# Shaping a nanobody against bile acid 7-alpha dehydratase

A methionine on a strand of bacterial bile acid 7-alpha dehydratase offers a binder both a greasy side chain and a backbone open to hydrogen bonding. It lies between a polar loop and a helix, in the site covered by the nanobody studied here.

Target sequence: MAFDLEAAEQIRQQKAKYCRYVDTKQFDAWEGIFKPDAKITFYNLDNSVMAEFNSIAELSAMSRRLFANAQTIHQTHNSEIEFKSATEATAIWSMEDWHIYAAKDGNPSKTMHGYGFYHEKWERINNDWRLARLELRRNILTYT

Starting nanobody: EVQLVESGGGLVQAGGSLRLSCVASGIALSQSTLAWYRQPPGNERDWVATILLDDQMYADSVKGRFTVSRDNAKNTLYLQMNSLEPEDTATYYCWDGLKIIWGQGTLVTVSS

Modelled complex:
């Protein structure tokens, strides 16, 4: 499959918006990056499942609650994009994130700092690339 | 020495309820991501539920029937299982993310 540079740039822009929207709590816009029925899985360091969501609505509901009292920053780099067809692509991103959770309901304040990889499937729908599958696999994860 | 000890498993009729406990020693559960998994006979270990901070997440197969919770004073993770079905038959394991350790498991058998 020939590499589509314009499509790759569109996917890179969508992933950049993914990070900015969630970190600035623009959840309605963030949801628009995904297909409604996207499957999302977050993994623990030992590769067991941390959490799984079968729609962006489910993930967003949790993210809105979790991040209500948090400051977050997600950064992605070193994209590796492969086109399976004119309408289907996979992407691997190196990523780093920081989460600062305020003290709440007897739990102390906590900082989470992680490094890992996103493994993704993107689909072109009506000339827009949407995230269909998202896996986050951290290699380094520190709580303080 | 850090240990997780599950209890509360047993035989129950379909439609019934059980409450599983996971008591930790050597680690404060309030500072960790905590989860329950289950391994049905002859199958791989499946994710059941996670508690992160005070937010709970569930596998689709158990949503509305199972509730995960933590009691920081007792250093104990709980799984309340209601409306049990034969498909819930499995060995249930607790997991701690701070030390990345597993408990020994407690067997739940749901008869039809």
């Amino acid at each position: 499959m020939a590499f589509d540079l314009e499509a790759a740039e569109q996917i890179r822009q969508q992933k950049a918006k993914y990070c900015r929207y969630v970190d600035t709590k623009q959840f309605d816009a963030w949801e628009g990056i995904f297909k409604p029925d996207a499957k999302i899985t977050f993994y623990n360091l030992d590769n067991s499942v941390m959490a799984e969501f079968n729609s962006i609505a489910e993930l967003s509901a949790m993210s809105r609650r979790l991040f209500a009292n948090a400051q977050t920053i997600h950064q992605t780099h070193n994209s590796e994009i492969e086109f399976k067809s004119a309408t289907e692509a996979t992407a691997i991103w190196s990523m780093e994130d920081w989460h600062i959770y305020a003290a709440k309901d007897g739990n102390p304040s906590k900082t989470m700092h992680g490094y890992g990889f996103y493994h993704e499937k993107w689909e072109r729908i009506n000339n827009d690339w949407r995230l269909a599958r998202l896996e986050l696999r951290r290699n380094i994860l520190t709580y303080t | 020495e850090v240990q997780l000890v599950e209890s509360g498993g047993g035989l129950v009729q379909a439609g019934g309820s059980l409450r599983l406990s996971c008591v930790a020693s050597g680690i404060a559960l309030s500072q960790s991501t905590l989860a329950w998994y289950r391994q049905p006979p002859g199958n791989e270990r499946d994710w059941v539920a996670t508690i992160l901070l005070d937010d709970q997440m569930y596998a689709d197969s158990v949503k509305g029937r199972f509730t995960v919770s933590r009691d920081n004073a007792k250093n104990t993770l709980y799984l309340q299982m209601n409306s049990l079905e034969p498909e819930d038959t499995a060995t249930y394991y607790c997991w701690d993310g701070l030390k990345i350790i597993w408990g020994q498991g407690t067997l739940v058998t749901v008869s039809s």

All structures and effects below come from a structure prediction model, and real binding may differ. Residues are numbered sequentially along each chain, with no antibody numbering scheme.

At the start, nanobody W47 and T50 hydrogen-bond to the backbone of that methionine, target M50. Mutations are always in the nanobody, and each candidate is made from, and compared with, the best design so far.

## CDR1 and CDR2 along the target's strands

What does L52I do in CDR2?

Prediction: It is expected to reduce affinity sharply. L52 only grazes target L66 and Y143, yet with isoleucine the model cannot place the nanobody reliably. Such light contacts do not explain the loss.

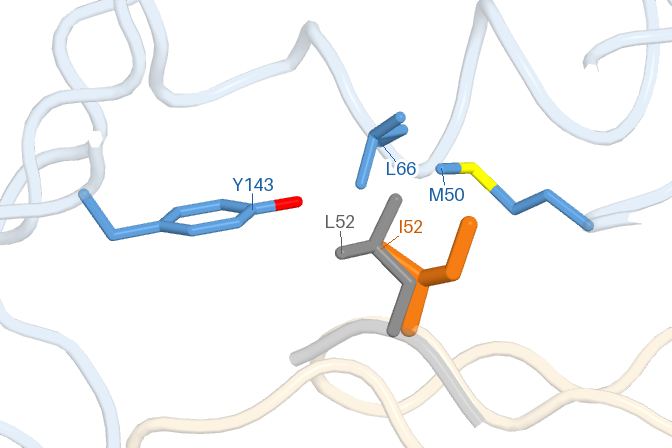
L52I near target M50, L66 and Y143, with the old side chain gray, the new one orange and target residues blue. Each close-up shows one of several predicted models, with close polar atoms joined by dashes; the text goes by what most predictions agree on, which may be fewer bonds.

How do the CDR2 neighbours L52D and L53I fare together?

Prediction: Binding is predicted to be severely impaired. L53 had rested on target L66 and Y101, and no dependable complex now emerges. Aspartate beside a hydrophobic surface may be costly, but the two mutations cannot be separated.

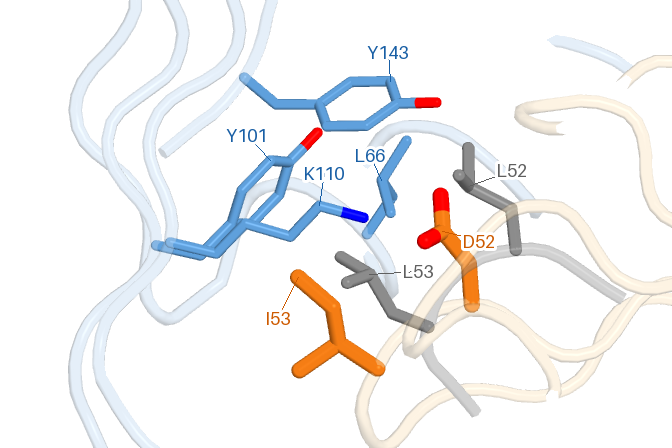
L52D and L53I with target L66, Y101, K110 and Y143.

What happens with S32G in CDR1?

Prediction: The mutation is predicted to be harmful. A glancing contact with target K110 gives way to one with Y143, and nanobody D55 gains packing on target R65. Neither accounts for the decline.

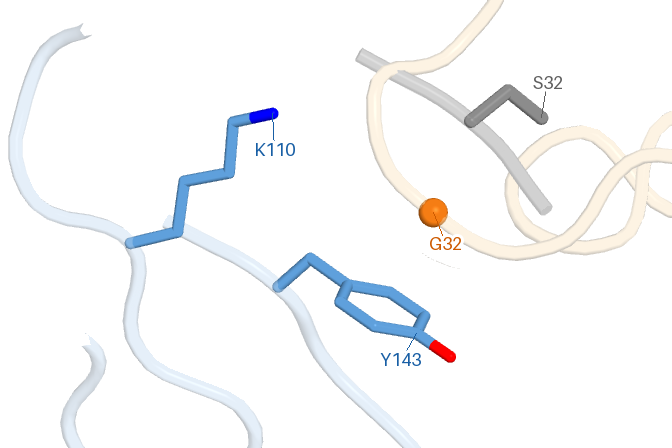
S32G beside target K110 and Y143.

What follows from T50Y in CDR2?

Prediction: A large drop in affinity is expected. T50 packs against target M50 and hydrogen-bonds to its backbone, whereas the tyrosine version finds no convincing placement. The ring is probably too bulky this close to the strand.

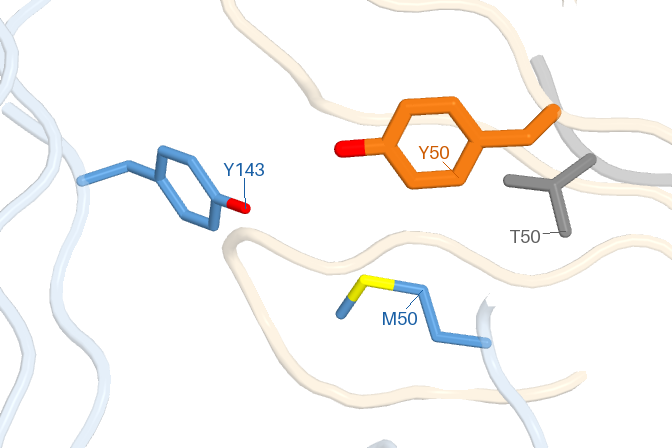
T50Y with target M50 and Y143.

What do S30D and Q31R do in CDR1?

Prediction: The pair is predicted to improve binding, and both are carried forward. R31 keeps the backbone hydrogen bond that Q31 made to target K110. It also lies against target N107 and K110 and hydrogen-bonds to the backbone of P108, while position 30 loses its faint touch on K110. Arginine's reach may help, though neither mutation is tried alone.

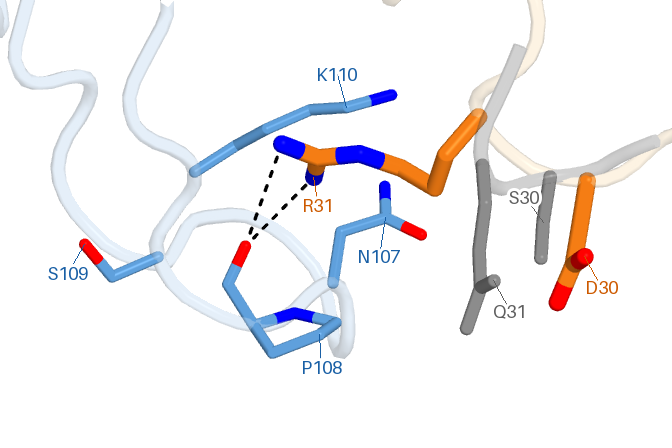
S30D and Q31R near target N107, P108, S109 and K110.

How does the design respond to R31P in CDR1 with L53P in CDR2?

Prediction: These mutations are predicted to be very harmful. R31's contacts around target K110 and L53's packing on target L66 and Y101 give way to an uncertain complex. Proline restricts the backbone and lacks an amide hydrogen, so either loop could be distorted.

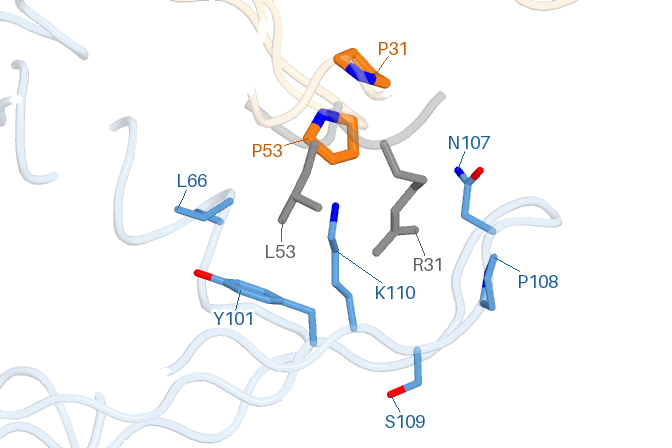
R31P and L53P, with the designs superimposed, near target L66, Y101 and N107 to K110.

## The helix face and its surroundings

What is the effect of D55V in CDR2?

Prediction: It is expected to enhance affinity and joins the best design so far. D55 formed a salt bridge with target R65, while valine packs against M62, R65 and L66 of the helix. Nanobody L52 also settles onto L66, although R31 loses its contacts with target N107 and P108. Covering this largely nonpolar patch seems worth more than the charge pair.

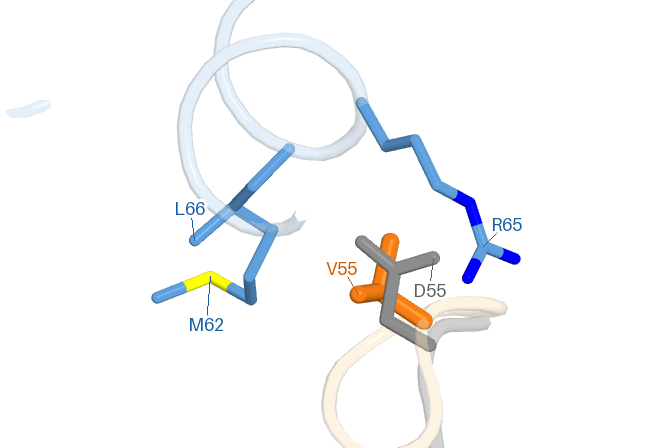
D55V against target M62, R65 and L66.

What comes of T33I in CDR1 with T50L in CDR2?

Prediction: The pair is predicted to impair binding greatly. Both hydroxyls go, along with T33's hydrogen bond to target Y143 and T50's to the M50 backbone. The nanobody shifts, so that L50 meets target M62, I33 has no lasting partner and framework Y37 leaves target S48. The threonines may help hold the alignment.

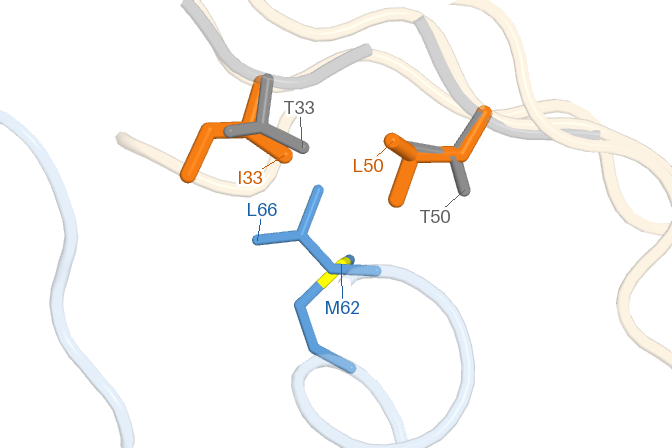
T33I and T50L, with the designs superimposed, near target M62 and L66.

How do D54L in CDR2 and W95L in CDR3 compare with the best design so far?

Prediction: Affinity is expected to fall steeply. Replacing D54 removes a like charge near target D105, and L54 packs on target Y143, but the nanobody sits differently. L95 retains none of tryptophan's hold on target N44 and D46, a plausible but unisolated cause.

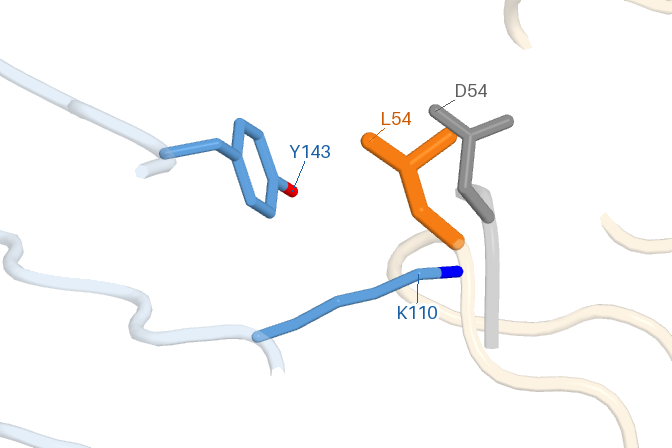
D54L, with the designs superimposed, near target K110 and Y143.

What about L52T with V55L, both in CDR2?

Prediction: Together they are predicted to be highly harmful. L52 had packed on target L66 and M112, and V55 on the helix, but the model now offers no trustworthy arrangement. Lost hydrophobic surface at 52 or crowding at 55 could be responsible.

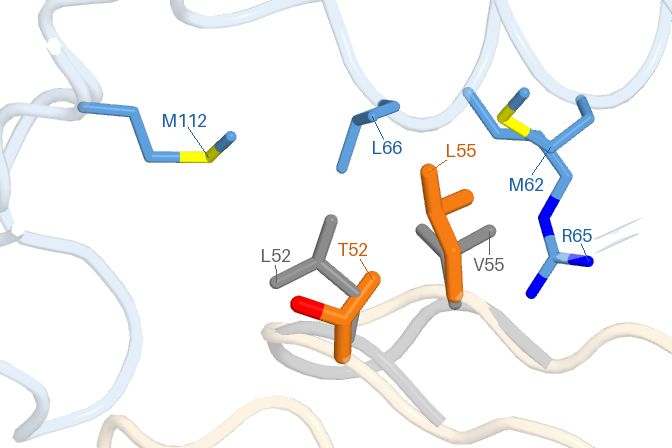
L52T and V55L, with the designs superimposed, near target M62, R65, L66 and M112.

What does L52I do in the present background?

Prediction: This time it is predicted to be harmless, but without benefit, so L52 stays. Isoleucine keeps target L66 and gives up M112. Nanobody D30 gains target P108, while V55 loses target M62. The contrast with the earlier L52I candidate suggests that tolerance depends on the rest of the interface.

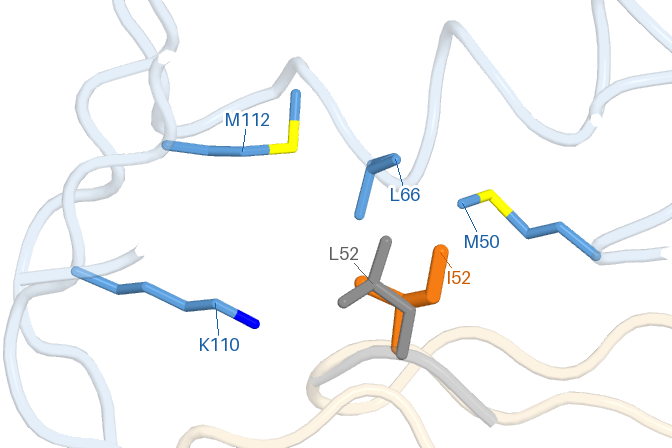
L52I among target M50, L66, K110 and M112.

What results from V55A in CDR2 with I100V in CDR3?

Prediction: They are expected to reduce affinity. A55 reaches only L66 on the target helix, and V100 keeps target D46 but loses L45. Both shorter side chains cover less surface, which a new salt bridge from nanobody D54 to target K104 apparently cannot offset.

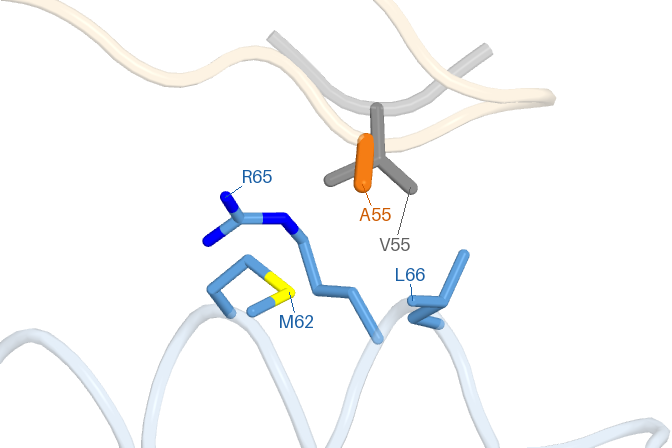
V55A facing target M62, R65 and L66.

How does V55Q fare alongside Y58K in CDR2?

Prediction: A major impairment of binding is predicted, with no well-defined complex. Y58 had only brushed target E52, while V55 covered the helix patch. Polar glutamine may suit that patch poorly, though lysine could share the blame.

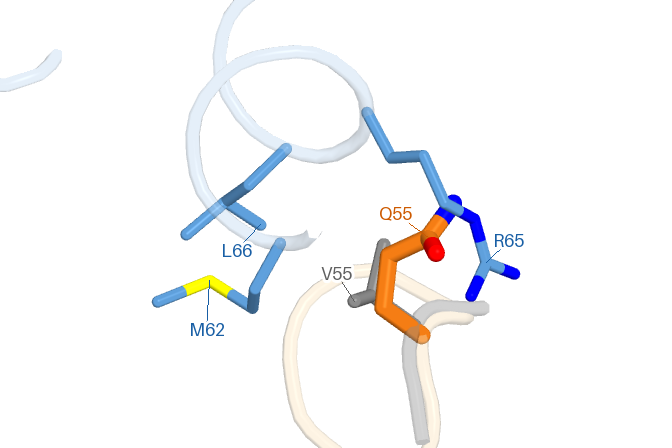
V55Q, with the designs superimposed, near target M62, R65 and L66.

## CDR1, CDR3 and the edges of the site

What does T33S change in CDR1?

Prediction: Affinity is expected to stay about the same, and T33 is retained. Serine loses the hydrogen bond to target Y143 and merely skims it and M50. New links, a salt bridge from nanobody D30 to target K110 and a hydrogen bond from W102 to target D46, may compensate. The Y143 bond thus looks dispensable.

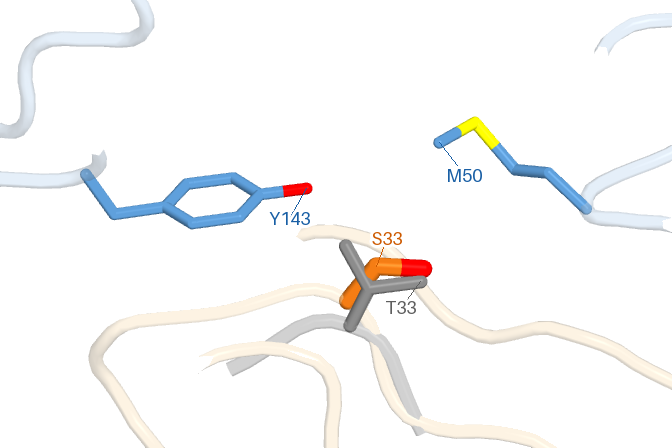
T33S beside target M50 and Y143.

What is the outcome of W95P in CDR3?

Prediction: It is predicted to be strongly harmful. W95 packs on target N44 and D46 and hydrogen-bonds to D46, while proline makes no steady contact. The nanobody slips, losing Y37's hydrogen bond to target S48 and W47's packing on target M50. The indole probably anchors this loop, though proline may also bend CDR3.

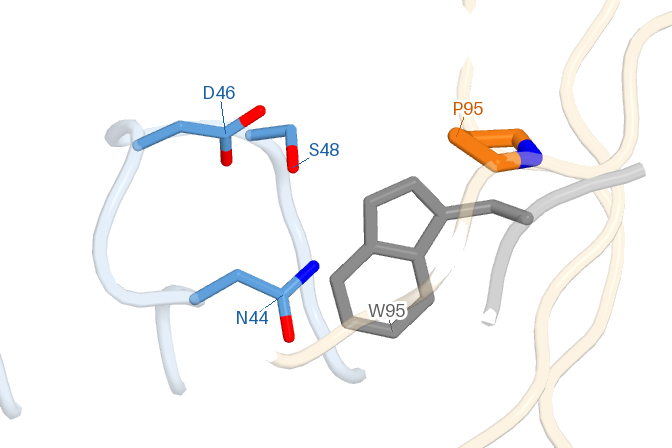
W95P by target N44, D46 and S48.

What happens when V55Y in CDR2 accompanies W95R in CDR3?

Prediction: They are expected to reduce affinity substantially. Y55 keeps valine's helix partners and adds a hydrogen bond to the backbone of target R65. R95 trades tryptophan's packing for a salt bridge with target D46 and a hydrogen bond to S48, and nanobody L98 gains target L141 and Y143. These attractive contacts do not explain the result, although every candidate lacking W95 does poorly.

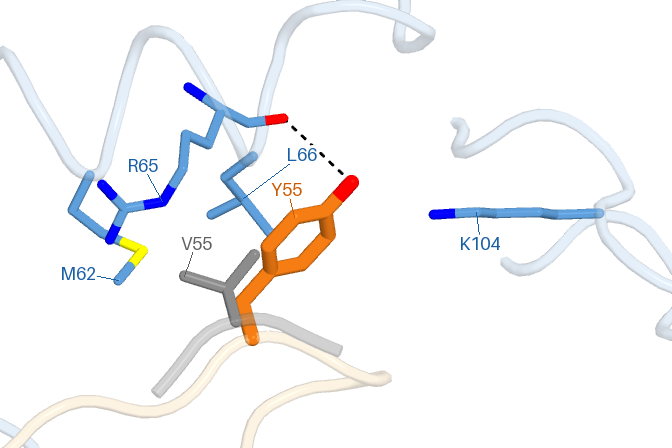
V55Y with target M62, R65, L66 and K104.

How does I100G in CDR3 turn out?

Prediction: The mutation is predicted to impair binding. Isoleucine lies against target L45 and D46, and glycine leaves them without that partner. This single change suggests that nonpolar bulk is useful here.

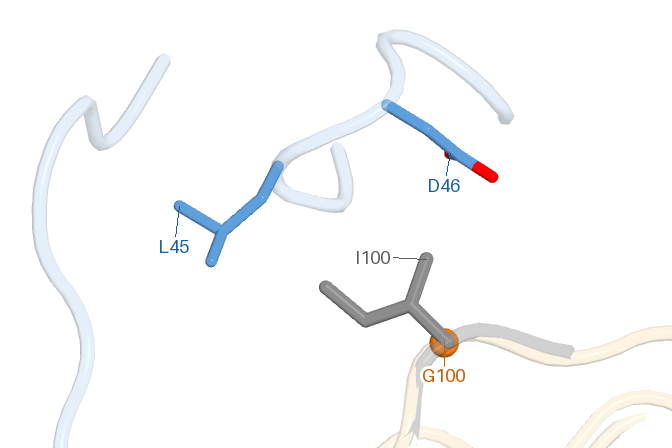
I100G next to target L45 and D46.

What do S32G in CDR1 and L98E in CDR3 do together?

Prediction: The combination is expected to enhance affinity, and both are kept. G32 again swaps a light touch on target K110 for one on Y143, and neither L98 nor E98 contacts the target steadily. Nanobody D30 gains a salt bridge with K110, but that also appeared with T33S without benefit. Since S32G alone was unfavorable in the starting background, the cause remains unclear.

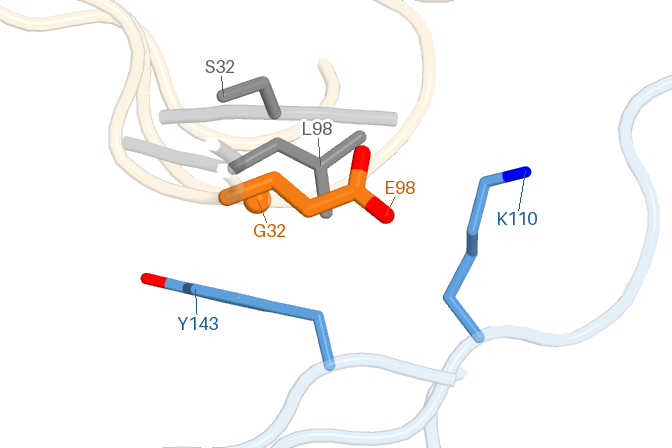
S32G and L98E, with target K110 and Y143.

## What the target asks of a binder

The best design overall carries S30D, Q31R, S32G, D55V and L98E. It is predicted to bind far better than the starting nanobody, with a confidently modelled interface.

Final nanobody: EVQLVESGGGLVQAGGSLRLSCVASGIALDRGTLAWYRQPPGNERDWVATILLDVQMYADSVKGRFTVSRDNAKNTLYLQMNSLEPEDTATYYCWDGEKIIWGQGTLVTVSS

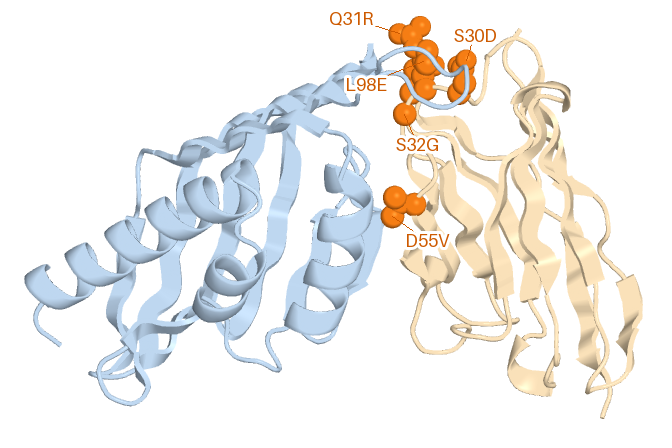
The final complex, with the target pale blue, the nanobody pale orange and side chains that differ from the start as orange spheres.

Along the target's M50 strand and the adjoining loop, the predictions favor a small hydrogen-bonding residue at nanobody position 50, tryptophan at 95 and a sizeable nonpolar side chain at 100. Framework Y37, W47 and W102 also line this region, though they are never varied.

On the target helix, they favor compact, nonpolar valine at 55 over aspartate, flanked by hydrophobic L52, L53 and M57. Near target K110, the final model has nanobody D30 supplying a salt bridge and a backbone hydrogen bond, while position 33 accepts threonine or serine.

The predictions argue against bulk at 50, trimming 100, replacing W95 and putting proline in the contacting loops. They also favor judging each mutation in its current background, since neither an earlier outcome nor an added contact reliably signals a better design.